The binder's task here is to hold a strand-rich surface where charge and grease sit side by side. Arginines crowd close to acidic residues, and between them lie a phenylalanine, a leucine and a methionine. A good partner must pair with the charges, cover the greasy patches and still fit snugly against exposed strand backbone. The target is bL21, a protein of the large ribosomal subunit in bacteria, and the binder is a nanobody. All structures and binding effects described here are computed; none has been measured in a laboratory.

Target sequence: MSYAIIETGGKQYRVEVGRFYDVELLEAEPDSKLTIDKVLFANLDGDISIGQPIVDNASVEVTVLRHLKAKKVIVYKMRPKKKTRRKNGHRQPLSRIMVEAINLSGKAA
Starting nanobody sequence: EVQLVESGGGVVQPGGSLRLSCVASRILGEDNFMAWYRQTPGNQRDWLATISYEGRKFYADSVKGRFTVSRDNAKNTVYLQMNSLRPEDTALYYCRDDIRDYWGQGTLVTVSS

Predicted starting complex, target first:
Amino acid sequence: MSYAIIETGGKQYRVEVGRFYDVELLEAEPDSKLTIDKVLFANLDGDISIGQPIVDNASVEVTVLRHLKAKKVIVYKMRPKKKTRRKNGHRQPLSRIMVEAINLSGKAA
Amino acid sequence: EVQLVESGGGVVQPGGSLRLSCVASRILGEDNFMAWYRQTPGNQRDWLATISYEGRKFYADSVKGRFTVSRDNAKNTVYLQMNSLRPEDTALYYCRDDIRDYWGQGTLVTVSS
């Protein structure tokens, strides 16, 4: 029920504590802990915070698990042209993160 | 489809220990994460622990130091070792397959004298 919407790498992700997500590649090394401050929306067990555009008092703590590439898209082209300029197998670089906490520091109420 | 079956719940005295098991009906993939949650009446399910296929472990602060998650990939089984149990740990305990978002039916743990 509790979740946040974060922005990283120009994309938005709905995240819950205790789950992992593959996001646009992060610069941090594997096993690094990061705090993501670009929180657009948070719902902490019914306590809703809406960003304008960012929720000022919110953060999401993550651990970077590893870097990976998205699954390769296999093109079934069967005519081996003698000159192939474009290679099959474009794979988007990603980082797998584990969401460990969603914090809302303004929640003293 | 994946079916998850929890077992190992029961009645235990405060300070006691239990080991829960969660058996998956099919082979879990190498990117699989398995998690444990618990639920008390009138409340949402609370996350307790997550374990990666490779054995990387993550814990909620409320159970860190008392609970240990582990897995035996050859048996498609995930375990939750619960030590130093308290009455507040009384709950229905669930495992979850994070990739496919499946839940087991739960196993009841009661901590009381």
């Amino acid at each position: 029920m509790s979740y946040a919407i974060i922005e990283t790498g120009g994309k938005q992700y709905r995240v819950e504590v205790g789950r992992f997500y593959d996001v646009e590649l992060l610069e941090a090394e594997p096993d690094s802990k990061l705090t993501i401050d670009k929180v657009l929306f948070a719902n902490l067990d019914g306590d809703i915070s809406i960003g304008q555009p960012i929720v000022d008092n919110a953060s999401v703590e993550v651990t970077v698990l590893r870097h990976l590439k998205a699954k390769k898209v296999i093109v079934y082209k069967m005519r081996p042209k003698k000159k192939t300029r474009r290679k099959n197998g474009h794979r988007q670089p990603l980082s797998r993160i584990m969401v460990e906490a969603i914090n809302l520091s303004g929640k003293a109420a | 489809e994946v079916q998850l079956v929890e077992s190992g719940g029961g009645v235990v005295q405060p300070g006691g220990s239990l080991r829960l098991s969660c058996v998956a009906s099919r082979i879990l993939g190498e990117d699989n994460f398995m998690a444990w949650y618990r639920q008390t009446p009138g409340n949402q399910r609370d996350w307790l622990a997550t374990i990666s296929y490779e054995g990387r472990k993550f814990y909620a602060d409320s159970v860190k130091g008392r609970f240990t998650v582990s897995r035996d990939n050859a048996k498609n089984t995930v375990y939750l070792q619960m030590n130093s149990l308290r009455p507040e740990d009384t709950a229905l305990y669930y495992c979850r397959d994070d990739i496919r978002d499946y839940w087991g039916q739960g196993t009841l743990v009661t901590v009381s004298s």

Numbering runs sequentially along each chain. On the target, the charges are Glu16, Arg19, Asp31, Arg66, Arg96 and Glu100, and the greasy residues include Val17, Phe20, Leu65 and Met98. Each design changes the working design, which is the starting nanobody at first and is replaced only by a design expected to bind better.

## Design 1: position 50

What follows from the substitution threonine 50 to glutamine, in the binder's CDR2?

Prediction: it is expected to hurt binding badly. Thr50 hydrogen-bonds through its side chain to the backbone of target Gly18 and rests against Met98. With glutamine, the model finds no reliable placement, so no new contacts can be read. Glutamine is also polar, so its greater length may be the trouble.

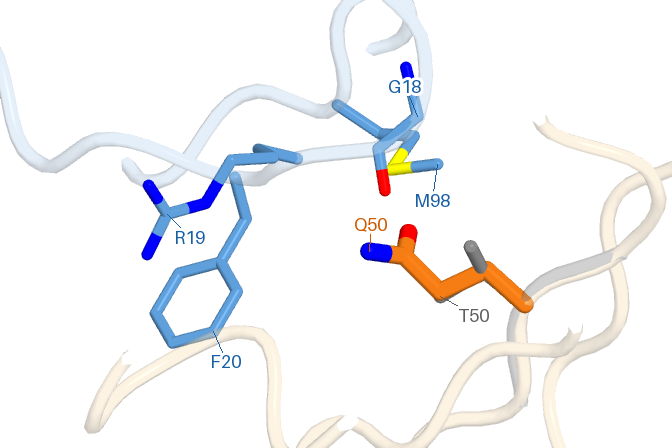
Threonine 50 (gray) to glutamine (orange), laid onto the earlier design's pose, with target Gly18, Arg19, Phe20 and Met98 in blue. Dashes in these pictures mark polar contacts in a single prediction; only those that persist from model to model count as bonds in the text.

## Design 2: positions 58 and 96

Phenylalanine 58 to isoleucine in CDR2 is joined by arginine 96 to phenylalanine in CDR3. How does the pair fare?

Prediction: the pair is expected to hurt badly, and the complex loses its dependable pose. Phe58 covers target Thr63, Leu65 and Met98, while Arg96 forms a salt bridge with Glu16 despite lying near the like-charged Arg19. Isoleucine is smaller and not aromatic, and phenylalanine cannot pair with an acid; either loss could matter.

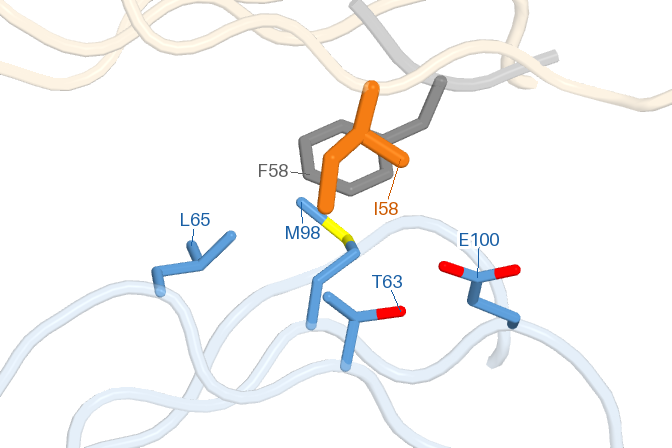
Phenylalanine 58 to isoleucine, with target Thr63, Leu65, Met98 and Glu100.

## Design 3: position 98

Aspartate 98 to glutamate, in CDR3, keeps the charge and adds length. Does the interface accept it?

Prediction: no, this is expected to hurt badly. Asp98 makes a salt bridge with target Arg19, a hydrogen bond to it from its own backbone, and contact with Phe20. The glutamate version has no trustworthy pose. Since the charge is unchanged, the extra length is the likelier problem.

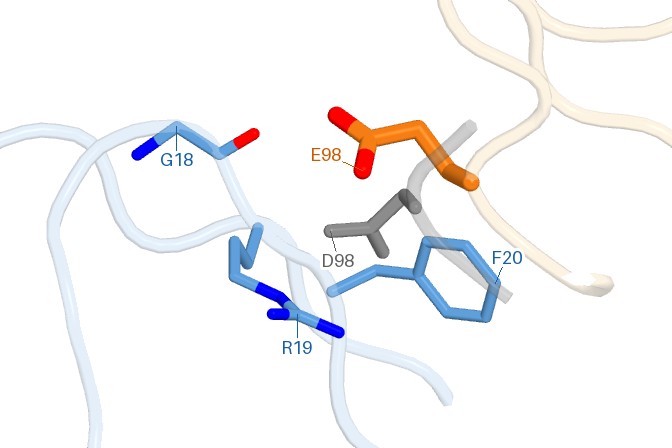
Aspartate 98 to glutamate, with target Gly18, Arg19 and Phe20.

## Design 4: positions 58 and 101

What if phenylalanine 58 to isoleucine is combined with aspartate 101 to asparagine in CDR3?

Prediction: a large loss is expected, again without a pose to rely on. Phe58 spans Thr63, Leu65 and Met98 on the target, whereas Asp101 only grazes Arg19. The smaller hydrophobic side chain may cover less, but asparagine also removes a negative charge near an arginine, so the blame cannot be assigned.

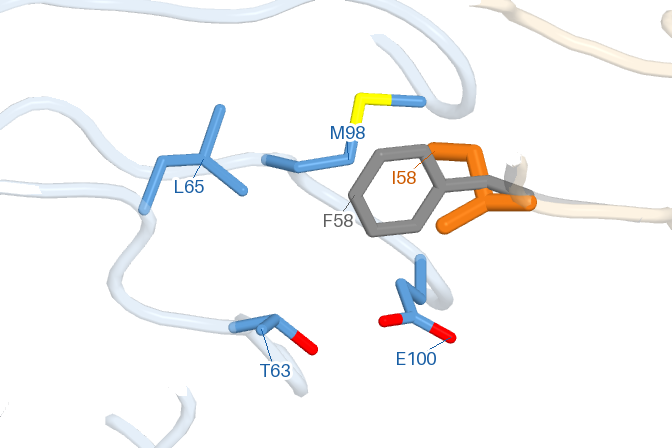
Phenylalanine 58 to isoleucine, laid onto the earlier design's pose, with target Thr63, Leu65, Met98 and Glu100.

## Design 5: positions 96 and 101

Two charged CDR3 residues are trimmed together: arginine 96 to glycine and aspartate 101 to glycine. What happens?

Prediction: this is expected to hurt badly, and the model cannot settle on a binding pose. Arg96 pairs with target Glu16 and lies along Arg19, which Asp101 touches only lightly. Glycine has no side chain to replace either charge, a probable reason for the loss.

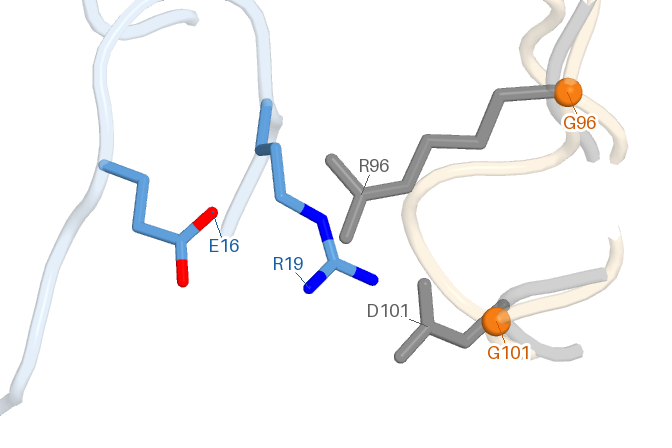
Arginine 96 and aspartate 101, both to glycine, laid onto the earlier design's pose, with target Glu16 and Arg19.

## Design 6: position 56

How does arginine 56 to glutamate, a reversal of charge in CDR2, affect binding?

Prediction: it is expected to hurt badly. Arg56 forms a salt bridge with target Asp31 and rests on Leu65. Glutamate would place negative charge by that aspartate, where repulsion is the natural suspect, and the predicted pose is no longer credible.

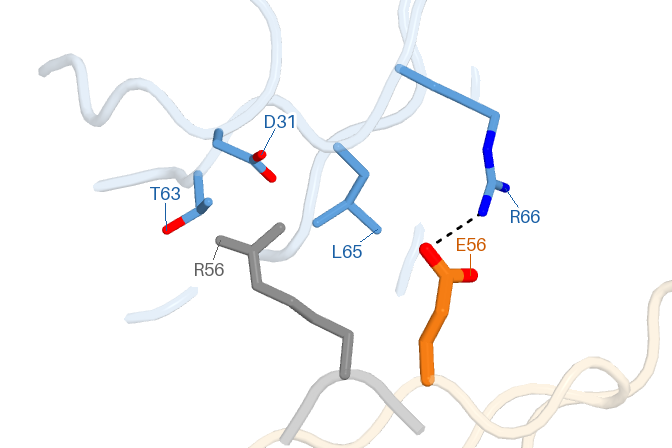
Arginine 56 to glutamate, with target Asp31, Thr63, Leu65 and Arg66.

## Design 7: positions 33 and 56

Phenylalanine 33 to isoleucine in CDR1 comes with arginine 56 to threonine. Better or worse?

Prediction: much worse, with no firm pose. Phe33 lies against target Phe20 and Leu65, and Arg56 holds Asp31. Threonine carries no charge to keep that salt bridge, which may account for part of the loss; the effect of isoleucine cannot be separated from it.

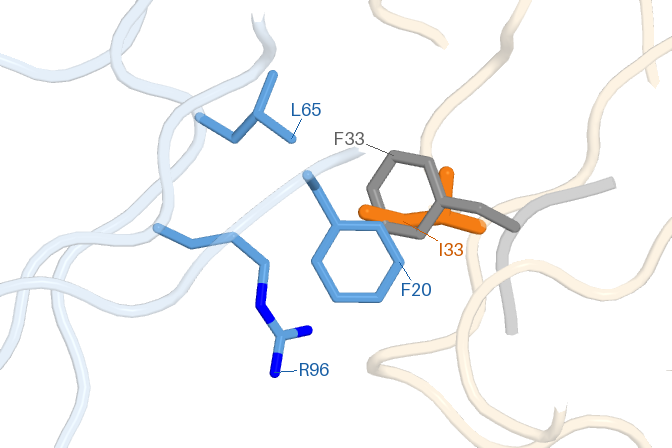
Phenylalanine 33 to isoleucine, with target Phe20, Leu65 and Arg96.

## Design 8: positions 50 and 101

Can the working design take threonine 50 to leucine together with aspartate 101 to glutamate?

Prediction: the combination is expected to hurt badly, and its pose is too uncertain to interpret. Thr50 bonds to the backbone of target Gly18 and touches Met98; Asp101 skims Arg19. Leucine could still meet the methionine but cannot make the hydrogen bond, a plausible though unisolated cause.

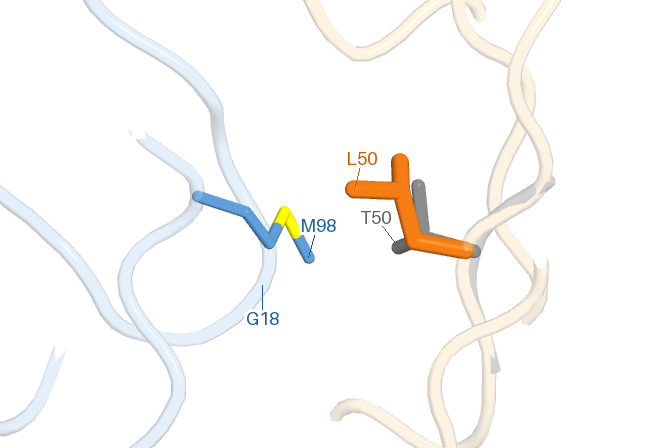
Threonine 50 to leucine, laid onto the earlier design's pose, with target Gly18 and Met98.

## Design 9: positions 33 and 56

Now phenylalanine 33 to tyrosine is paired with arginine 56 to isoleucine. What is the result?

Prediction: a severe loss is expected, with no usable pose. Tyrosine stays aromatic where Phe33 meets target Phe20 and Leu65, but isoleucine cannot replace Arg56's salt bridge with Asp31. That lost charge is a reasonable suspect, though the tyrosine may contribute.

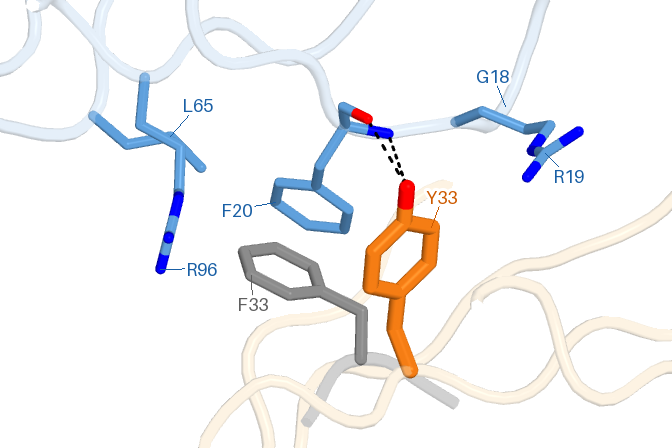
Phenylalanine 33 to tyrosine, with target Gly18, Arg19, Phe20, Leu65 and Arg96.

## Design 10: positions 34 and 98

Methionine 34 to isoleucine in CDR1 and aspartate 98 to serine in CDR3 enter together. Does the nanobody gain or lose?

Prediction: it is expected to help, so both substitutions join the working design. Residue 34 has no steady target contact before or after. Ser98 keeps the backbone hydrogen bond to target Arg19 but gives up the salt bridge and the packing on Arg19 and Phe20. Elsewhere, Tyr37 now rests on Met1. Serine's small size may suit this spot, but the contacts do not fully explain the gain, and the pair is not separated.

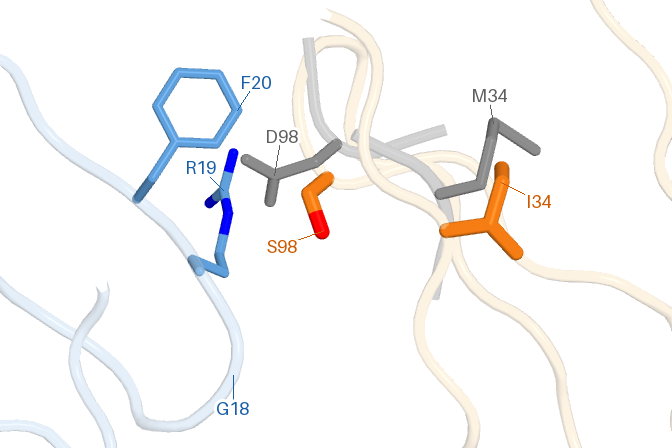
Aspartate 98 to serine and methionine 34 to isoleucine, with target Gly18, Arg19 and Phe20.

## Design 11: positions 31 and 33

In CDR1, aspartate 31 to histidine is combined with phenylalanine 33 to glutamine. Where does this leave binding?

Prediction: about where it was, so Asp31 and Phe33 stay in the working design. His31 loses the salt bridges with target Arg66 and Arg96, while Gln33 still touches Phe20 but leaves Leu65. The contacts show losses without explaining why they cost nothing; one substitution may offset the other.

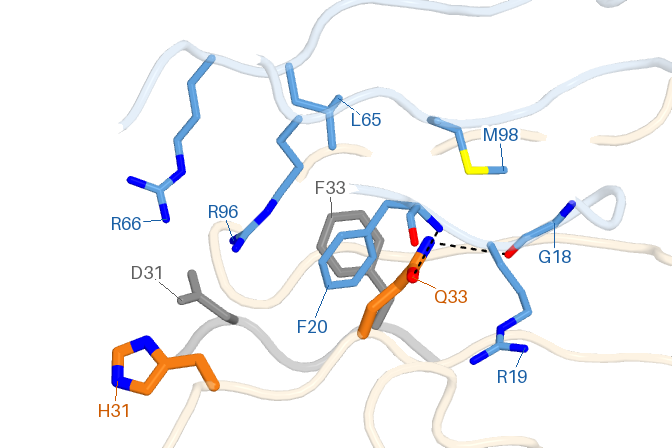
Phenylalanine 33 to glutamine and aspartate 31 to histidine, with target Gly18, Arg19, Phe20, Leu65, Arg66, Arg96 and Met98.

## Design 12: position 33

What does phenylalanine 33 to glycine do on its own?

Prediction: it is expected to help greatly, and glycine 33 is carried forward. The packing on target Phe20 and Leu65 shrinks to a faint touch on Phe20. In exchange, Asp31 lies against Arg96 and adds a backbone hydrogen bond to it, and Ser52 reaches Phe20. Removing bulk may let these neighbors settle closer.

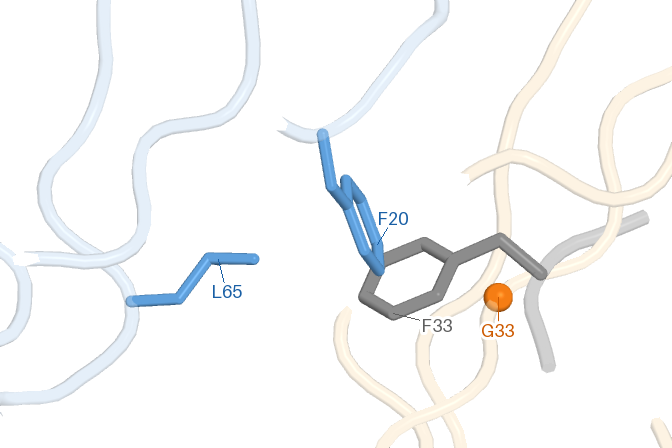
Phenylalanine 33 to glycine, with target Phe20 and Leu65.

## Design 13: positions 96 and 101

Arginine 96 to glutamine and aspartate 101 to leucine remove two CDR3 charges. With what effect?

Prediction: this is expected to hurt badly. Gln96 loses the salt bridge with target Glu16 and hardly meets Arg19. Leu101 still packs on Arg19 but cannot pair with its charge, as Asp101 does in the working design. Gln44 gains a hydrogen bond to the backbone of Met1, which apparently does not make up for two lost salt bridges.

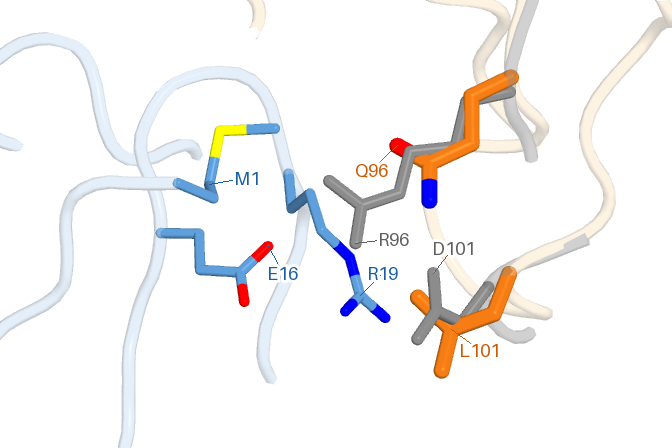
Arginine 96 to glutamine and aspartate 101 to leucine, with target Met1, Glu16 and Arg19.

## Design 14: position 33

Does glycine 33 to isoleucine improve the working design?

Prediction: no, it is expected to hurt badly. Ile33 packs on target Phe20, as Phe58 now does, and Trp103 meets Met1. But Asp31 loses its backbone hydrogen bond to Arg96 and its packing there, and Phe58 leaves Glu100. The added bulk probably disturbs its neighbors more than its own contact repays.

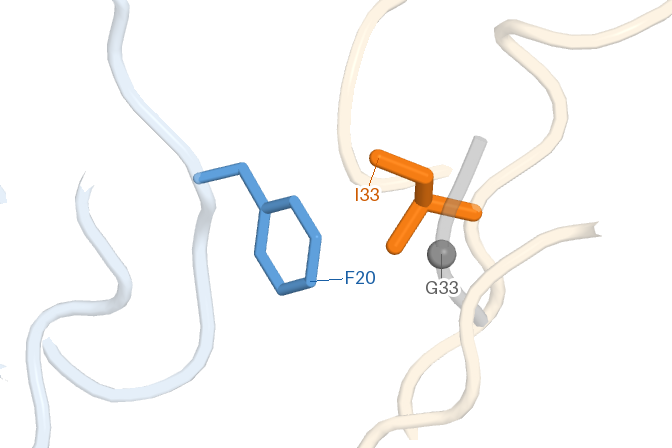
Glycine 33 to isoleucine, with target Phe20.

## Design 15: position 98

How does serine 98 to methionine change the CDR3 contacts, and is it worthwhile?

Prediction: it is expected to hurt badly. Met98 still touches target Arg19 and Phe20 and keeps its backbone bond to Arg19. It loses the side-chain hydrogen bond to the backbone of Gly18 and the backbone-to-backbone bond with Phe20. Neighboring Ile99 also loses its bond to Arg19 and its packing on Phe20. A new salt bridge from Glu54 to Arg66 does not compensate. Methionine is probably too large here, and it cannot replace serine's hydrogen bond.

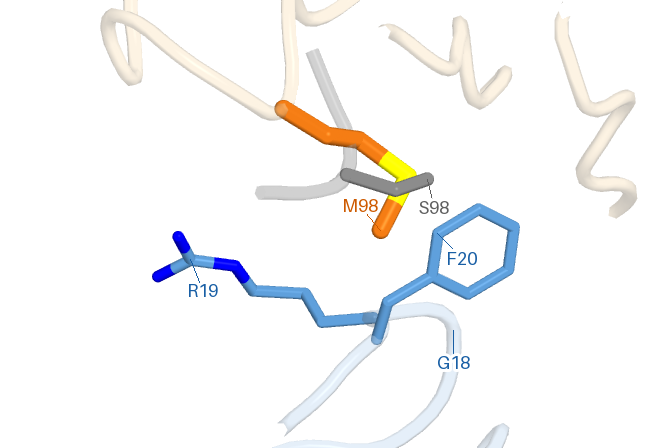
Serine 98 to methionine, with target Gly18, Arg19 and Phe20.

## Design 16: positions 100 and 101

What becomes of binding when arginine 100 to phenylalanine accompanies aspartate 101 to serine?

Prediction: a large loss is expected. Residue 100 barely reaches target Arg19 in either form. Ser101 keeps a hydrogen bond to Arg19 but not the salt bridge or packing of Asp101. The lost charge pairing is a likely contributor, though phenylalanine 100 cannot be cleared.

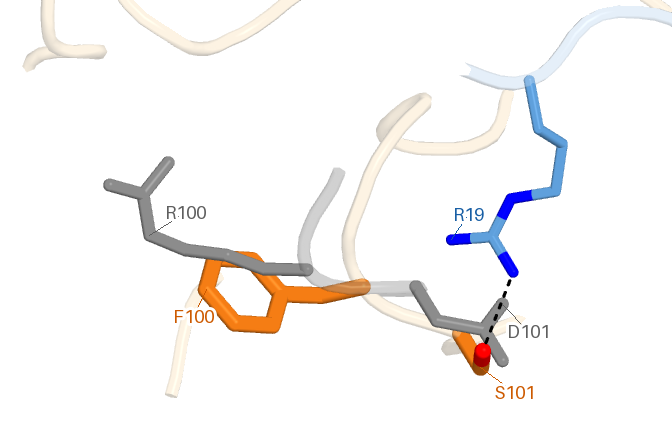
Aspartate 101 to serine and arginine 100 to phenylalanine, with target Arg19.

## Design 17: position 99

Is isoleucine 99 to tyrosine, in CDR3, an improvement, a setback or neither?

Prediction: neither; binding is expected to stay about the same, and isoleucine is kept. Both residues make the backbone hydrogen bond to target Arg19. Tyrosine trades packing on Phe20 for packing and a hydrogen bond on Arg96, a swap that seems to balance out.

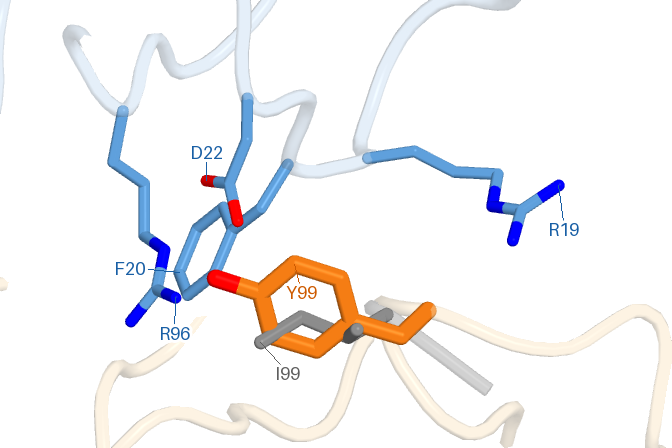
Isoleucine 99 to tyrosine, with target Arg19, Phe20, Asp22 and Arg96.

## The best design and its lessons

The best design overall carries glycine 33, isoleucine 34 and serine 98, and is predicted to bind far better than the starting nanobody.

Final nanobody sequence: EVQLVESGGGVVQPGGSLRLSCVASRILGEDNGIAWYRQTPGNQRDWLATISYEGRKFYADSVKGRFTVSRDNAKNTVYLQMNSLRPEDTALYYCRDSIRDYWGQGTLVTVSS

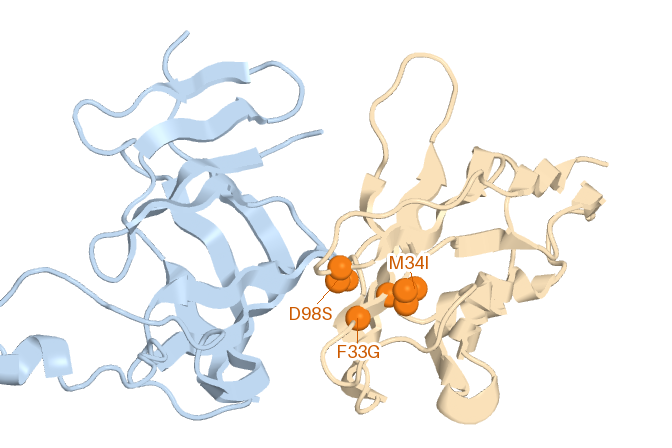
The whole final complex, target pale blue and binder pale orange, with the side chains that differ from the start as orange spheres.

The predictions favor a binder that matches this target's charges and stays slim where the chains run close. Position 56 wants a basic side chain for target Asp31: glutamate fails alone, and threonine and isoleucine fail in pairs. Arginine 96 facing Glu16 and aspartate 101 facing Arg19 also look worth keeping, although every replacement there was tried with a partner. Aspartate 31 pairs with Arg96 in the final model, but its need is unproven, since histidine came with a second change and made no difference.

Small residues are favored at three positions. Glycine suits 33, where isoleucine later hurts by itself. Serine suits 98, where glutamate and methionine each fail alone, though serine arrived alongside isoleucine 34. Threonine suits 50, where glutamine fails alone and leucine fails in company. Position 58 seems to want an aromatic cover for Thr63, Leu65 and Met98, but isoleucine was never tested there by itself. Position 99 tolerates either isoleucine or tyrosine.

What to avoid, then, is reversing the charge at 56, adding bulk at 33, 50 or 98, and counting on a new contact elsewhere to repay a lost salt bridge or backbone hydrogen bond.